# Substitutions in a minibinder against ClpS

The target is the bacterial ATP-dependent Clp protease adapter protein ClpS.

Target sequence: MAQKHEHDTSVITESAPKQKLKKPPLYKVLLHNDNYTTREFVVAVLKEVFHKSETDAVQIMLHVHYNGVGVAGVYTYDVAETKIQTVEAAAQENDMPLRLSMEPEEG

Starting binder: SYRRRKLLMAVSYAAAELIFFEREGGMDEDEFYESLVDKFMSFLRKNGVKISRKELERHLFYV

Co-folded model of the target and the binder:
């Protein structure tokens, strides 16, 4: 199936691996508490990089503060990795030890 | 203790409300933050919670 057609009924192929049609898995991006990164920085990151409303950003920040970890968003692998790199670079520029990680959404 | 933890949680939520949603314009930022610390130190001491100023500041302003 090298060419897209609106006549695809005749090319429904049993030979094409279904694996090529699977949706990519999604990943949670996790924020970790550290007692040295400011709350304002975390809220700003959640708003600017993860596109949270201010209300949601504050709630996520407080969740991280009390539980040690919280979810900033859910994305495909490459998007999650890019967001982590962006935030950790910004944290380093501001002398903050903020760390992020990613894990598959199911768990 | 659970009472100390609950009071610190309440203070943390109240501080977040003041900082992010109800901050009054015209006040110097450092002066505003110092007034929050003073207010919550007084509240916590009045309710039997012993806490250093530095520890409260970490609880109010850091993740």
């Amino acid at each position: 199936m090298a060419q897209k057609h609106e006549h695809d009924t005749s090319v429904i192929t049993e030979s094409a691996p279904k694996q090529k049609l699977k949706k990519p898995p999604l990943y949670k991006v996790l924020l970790h508490n550290d007692n040295y990164t400011t709350r304002e920085f975390v809220v700003a990151v959640l708003k600017e990089v993860f596109h949270k409303s201010e209300t949601d950003a504050v709630q996520i920040m407080l969740h991280v503060h009390y539980n040690g970890v919280g979810v900033a968003g859910v994305y495909t692998y490459d998007v999650a990795e890019t967001k982590i790199q962006t935030v950790e670079a910004a944290a380093q520029e501001n002398d903050m030890p903020l760390r992020l990680s990613m894990e598959p959404e199911e768990g | 203790s659970y009472r100390r933890r609950k009071l610190l949680m309440a203070v943390s939520y109240a501080a977040a409300e003041l900082i992010f949603f109800e901050r009054e314009g015209g006040m110097d930022e450092d002066e505003f933050y110092e007034s929050l610390v003073d207010k919550f130190m007084s509240f916590l001491r009045k309710n039997g919670v012993k806490i250093s100023r530095k520890e409260l500041e970490r609880h109010l302003f850091y993740v």

Every structure and effect here is a computational prediction, unconfirmed by experiment.

## Round 1: V63W

The binder's last residue, V63, nestles against target T37, V42 and V64, while its backbone hydrogen-bonds to T37 and H65. What does V63W do?

Result: Predicted affinity falls sharply, and the starting design remains the running best. The variant has no reliable bound structure, perhaps because tryptophan is too large for the space valine occupies.

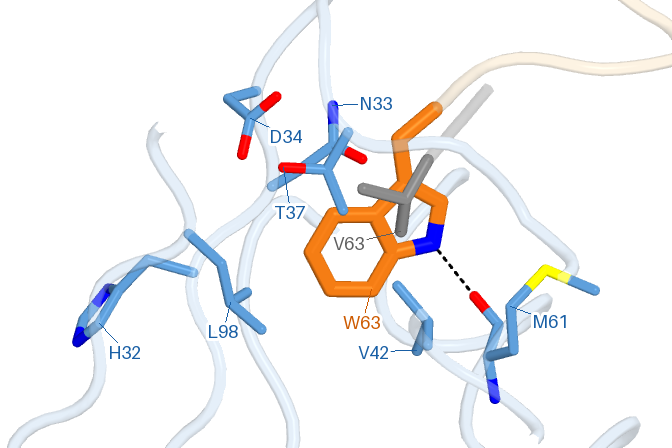
V63W, with the old side chain gray, the new one orange and target residues, including T37, V42 and M61, blue. The close-ups each come from a single predicted structure, whose polar contacts are dashed; the description keeps to bonds found in a majority of the models.

## Round 2: F61Y

F61, in binder helix 3, shares a backbone-to-backbone hydrogen bond with target R39. Does the hydroxyl added by F61Y matter?

Result: The variant is predicted to bind far more weakly and is dropped. Its placement on ClpS is uncertain, and a backbone bond alone does not explain this sensitivity to the side chain.

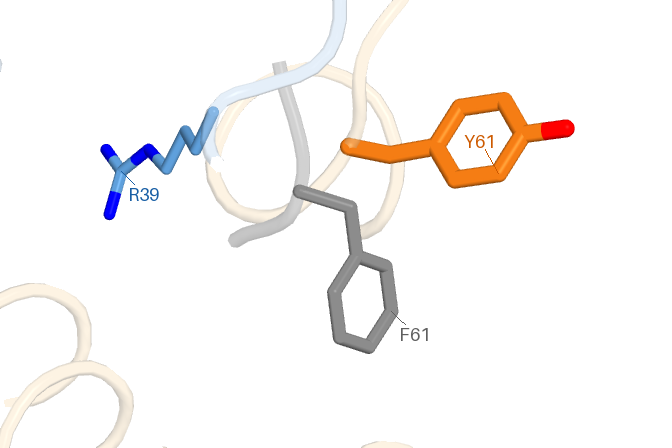
F61Y overlaid on the earlier design's pose, beside target R39.

## Round 3: L8V

L8, in binder helix 1, only grazes target Y66. How does the design fare when L8V shortens this side chain?

Result: Predicted affinity rises greatly, and L8V is carried forward in the new running best. V8 makes no lasting contact with ClpS, so the gain may be indirect, perhaps a change in how helix 1 settles.

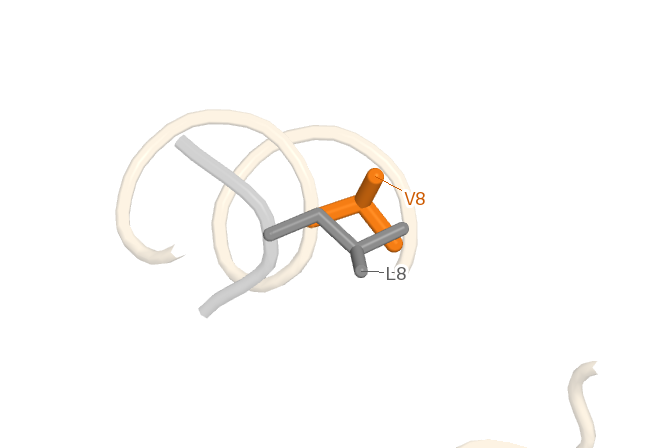
L8V, with no target residue near enough to be drawn.

## Round 4: V63W

With V8 in place, binder V63 still touches target T37, V42 and V64 and keeps its backbone bonds to T37 and H65. What does V63W do in this background?

Result: Binding is predicted to be much weaker than for the running best, so valine stays. Again no dependable complex emerges, which suggests a local size limit that is independent of position 8.

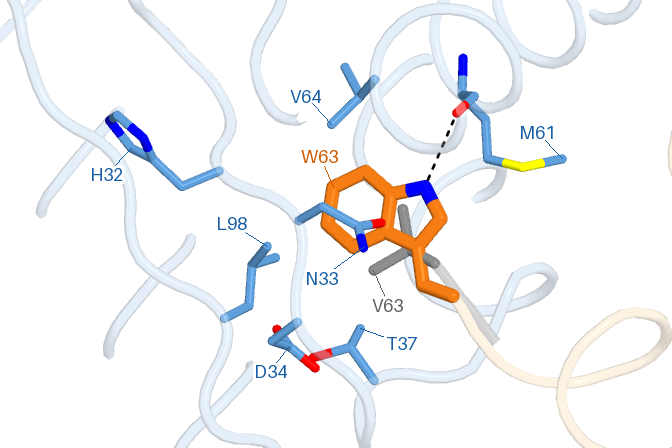
V63W among target residues including T37, M61 and V64.

## Round 5: A15F

A15, in binder helix 1, has no consistent contact with the target. What follows when A15F puts an aromatic ring there?

Result: Predicted affinity falls steeply, and alanine is kept. The variant cannot be placed with confidence. Target contacts offer no explanation, though the ring might disturb the binder's own packing.

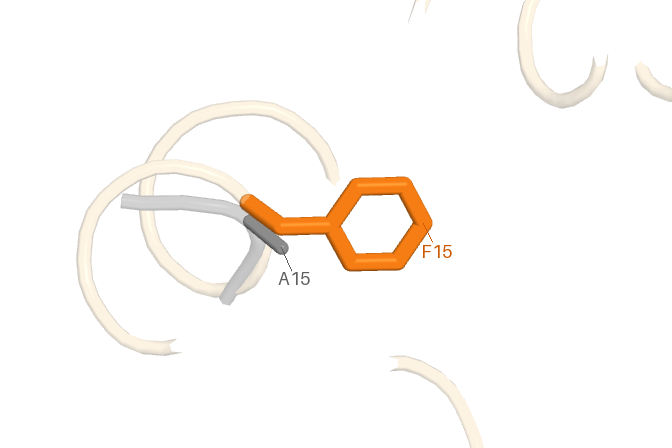
A15F, with no target residue within drawing distance.

## Round 6: I19F

I19, in binder helix 1, lightly brushes target E40. How does the larger side chain of I19F compare?

Result: The design is predicted to bind much more weakly, leaving the running best unchanged. F19 does lie against E40, but a nonpolar ring is a poor partner for a carboxylate and may screen it from water without offering a hydrogen bond in return.

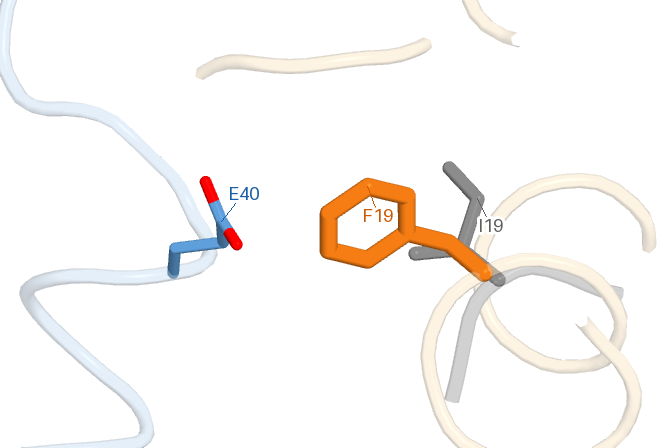
I19F next to target E40.

## Round 7: S12E

S12, in binder helix 1, hydrogen-bonds to target R39 through both side chain and backbone. What is the effect of S12E, which brings a negative charge near that arginine?

Result: A large fall in predicted affinity means serine stays. E12 bonds to target H65 and Y66 instead of R39, and binder H59 loses its hydrogen bond to H65. Glutamate is probably too long to take serine's place in this network, despite its complementary charge.

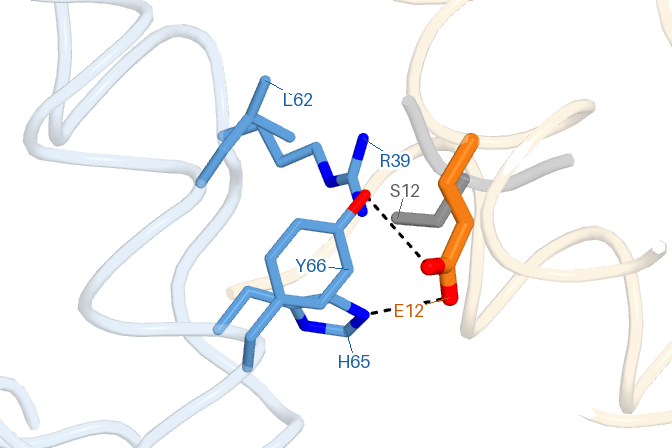
S12E with target R39, L62, H65 and Y66.

## Round 8: H59F

H59, in binder helix 3, rests against target H65 and hydrogen-bonds to it, while its backbone bonds to target R39. What happens when H59F exchanges one ring for another?

Result: Predicted affinity falls far below that of the running best, which keeps H59. No trustworthy binding geometry is found. Phenylalanine lacks histidine's ring nitrogens, so losing the hydrogen bond to H65 is a plausible contributor.

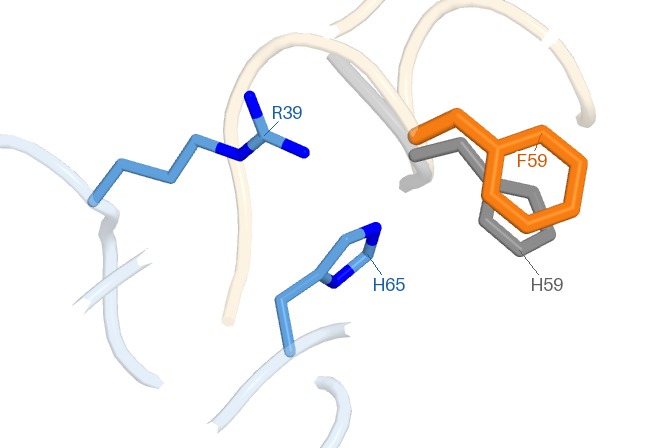
H59F beside target R39 and H65.

## Round 9: Y62N

Y62, in the binder's terminal loop, lies along target N35, Y36, T37 and T38, with backbone bonds to R39 and H65. How does the smaller, polar side chain of Y62N fare?

Result: This variant is predicted to bind far more weakly and is set aside. Its bound position is unresolved. Asparagine presumably cannot cover the stretch of target loop that the tyrosine ring spans.

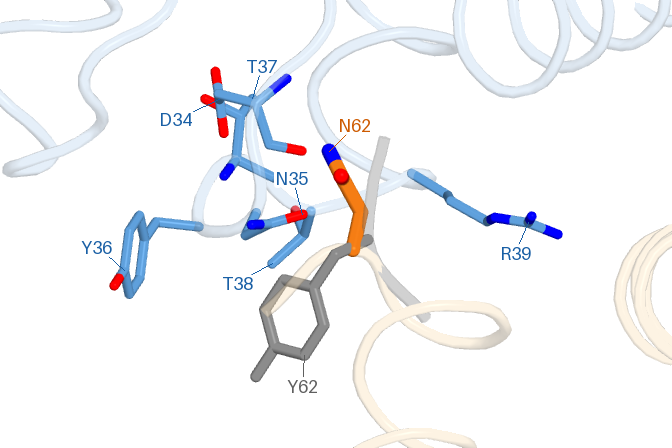
Y62N overlaid on the earlier design's pose, along target residues D34 through R39.

## Round 10: A16W

The methyl group of A16, in binder helix 1, meets target L62. What comes of offering more hydrophobic surface through A16W?

Result: Predicted affinity falls heavily, so alanine remains. No convincing arrangement of the two proteins appears. The helix likely sits too close to ClpS here to admit an indole ring.

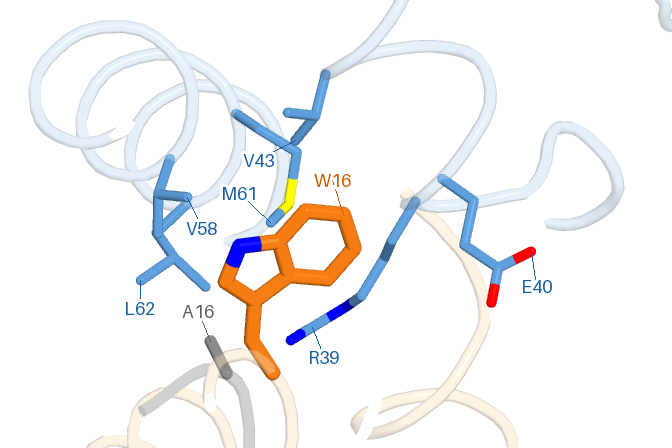
A16W with target residues including R39, V43, V58 and L62.

## Round 11: F61Y

Binder F61 retains its main-chain hydrogen bond with target R39 in the running best. How does F61Y behave alongside L8V?

Result: Once more the predicted binding is far weaker, the complex is poorly defined and phenylalanine is kept. The contacts give no reason, but the ring may occupy a snug, nonpolar site that does not suit a hydroxyl.

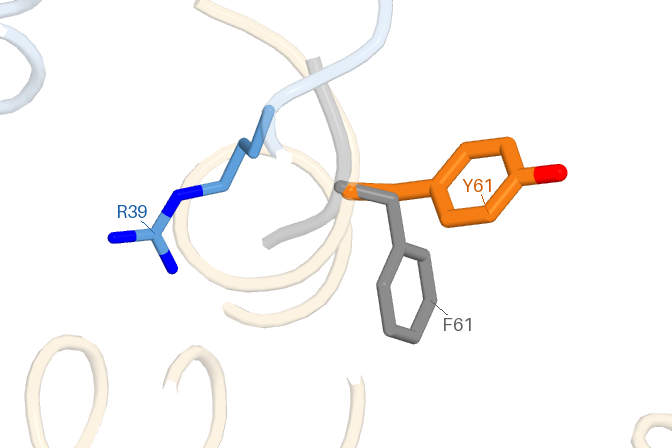
F61Y near target R39.

## Round 12: Y13M

Y13, in binder helix 1, hydrogen-bonds to target Q59 and leans on target L62. What does the flexible, nonpolar side chain of Y13M change?

Result: Predicted affinity is about the same, and the running best stands. M13 gives up Q59 and L62 for contact with target Y66, and binder S12 gains a hydrogen bond to Y66. The gains and losses appear to cancel.

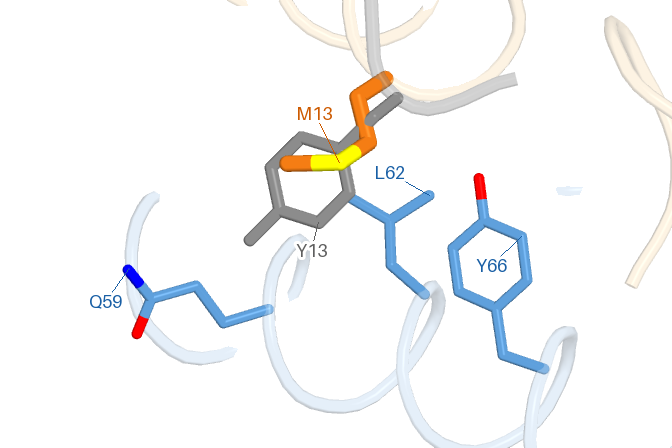
Y13M with target Q59, L62 and Y66.

## Round 13: H59Q

Binder H59 both touches and hydrogen-bonds to target H65, and its backbone bonds to target R39. What happens with H59Q, which removes the ring but remains polar?

Result: Predicted affinity falls sharply, and histidine is retained. Q59 preserves the hydrogen bonds but no longer rests against H65, and binder Y62 loses its contact with target T37. Taken with H59F, this suggests that the position needs a ring and hydrogen bonding together.

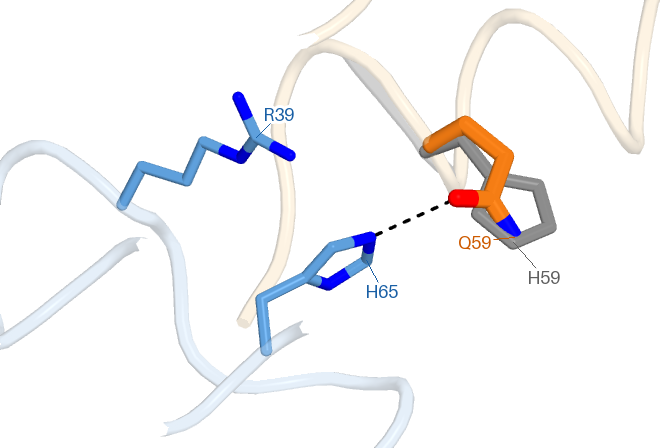
H59Q beside target R39 and H65.

## Round 14: F20W

F20, in binder helix 1, sits among target R39, E40, V43 and V58. How does this patch receive the larger ring of F20W?

Result: The variant is predicted to bind much more weakly and is not carried forward. W20 keeps those neighbours and also reaches target E54 and M61. Wider contact need not mean a better fit, and the indole may crowd a site that phenylalanine already fills.

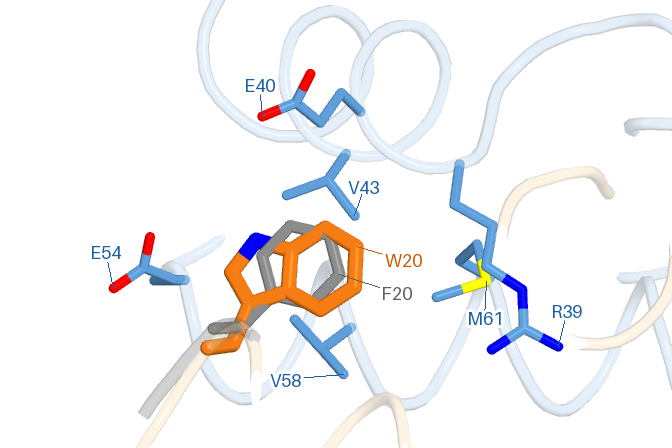
F20W among target R39, E40, V43, E54, V58 and M61.

## Round 15: L60Y

L60, in binder helix 3, makes only glancing contact with target R39. What does the substitution L60Y bring?

Result: Predicted affinity falls by a wide margin, so leucine stays. The variant has no well-defined place on ClpS. So light a contact does not account for the loss, but leucine may help position the binder's last few residues.

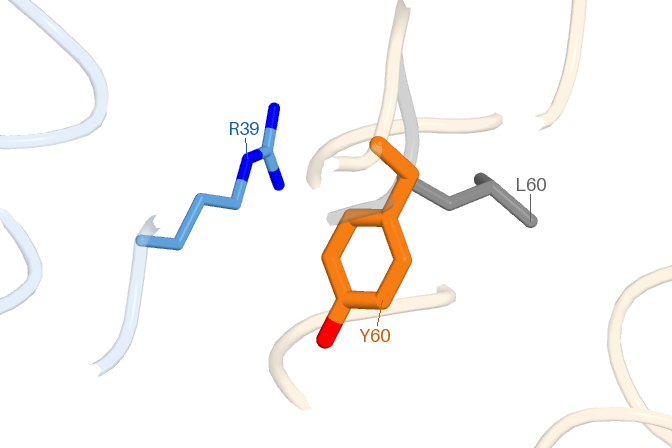
L60Y overlaid on the earlier design's pose, near target R39.

## Round 16: Y13R

Binder Y13 still bonds to target Q59 and lies against target L62. How does the long, positively charged side chain of Y13R compare?

Result: The design is predicted to bind more tightly and becomes the running best. R13 keeps the Q59 hydrogen bond and the L62 contact while also reaching target Y66. With a polar tip on a long hydrocarbon stem, arginine seems to combine what tyrosine and methionine offer separately.

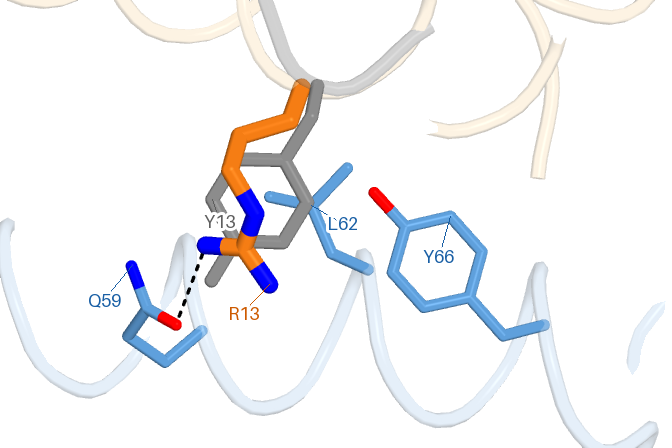
Y13R with target Q59, L62 and Y66.

## The design with L8V and Y13R

The best design overall carries L8V and Y13R. Its complex is modelled with confidence, and it is predicted to bind far more tightly than the starting design.

Final binder: SYRRRKLVMAVSRAAAELIFFEREGGMDEDEFYESLVDKFMSFLRKNGVKISRKELERHLFYV

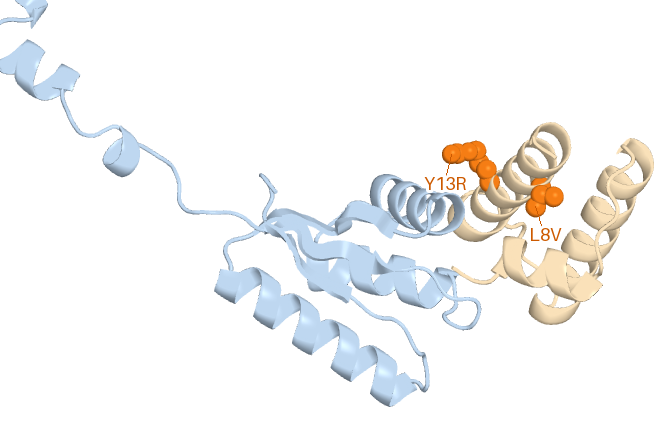
The whole final complex, with ClpS pale blue, the binder pale orange and the side chains from L8V and Y13R as orange spheres.

## What ClpS wants from a binder

The predictions favor a closely fitted binder C-terminus. A compact valine at 63 meets target T37, V42 and V64, tyrosine at 62 covers the target loop from N35 to T38, and histidine at 59 offers target H65 both a ring and a hydrogen bond. The backbone of binder residues 59 to 62 holds target R39, helped by a small, polar serine at 12.

Along binder helix 1, they favor alanine at 16 against target L62, phenylalanine at 20 against target V43 and V58, and a long side chain with a polar tip at 13, where arginine spans target Q59, L62 and Y66. Valine is preferred to leucine at 8, although it has no stable target contact. Other modelled contacts, untested by substitution, include binder M9 with target H65 and Y66, binder F21 with target E54, T55 and V58, and binder Y33 with target E40.

Added bulk is the main thing to avoid: predicted affinity falls with tryptophan at binder positions 16, 20 or 63, phenylalanine at 15 or 19, and tyrosine at 60 or 61. The predictions also disfavor glutamate at 12, phenylalanine or glutamine at 59, and asparagine at 62, all of which alter the network around target R39 and H65.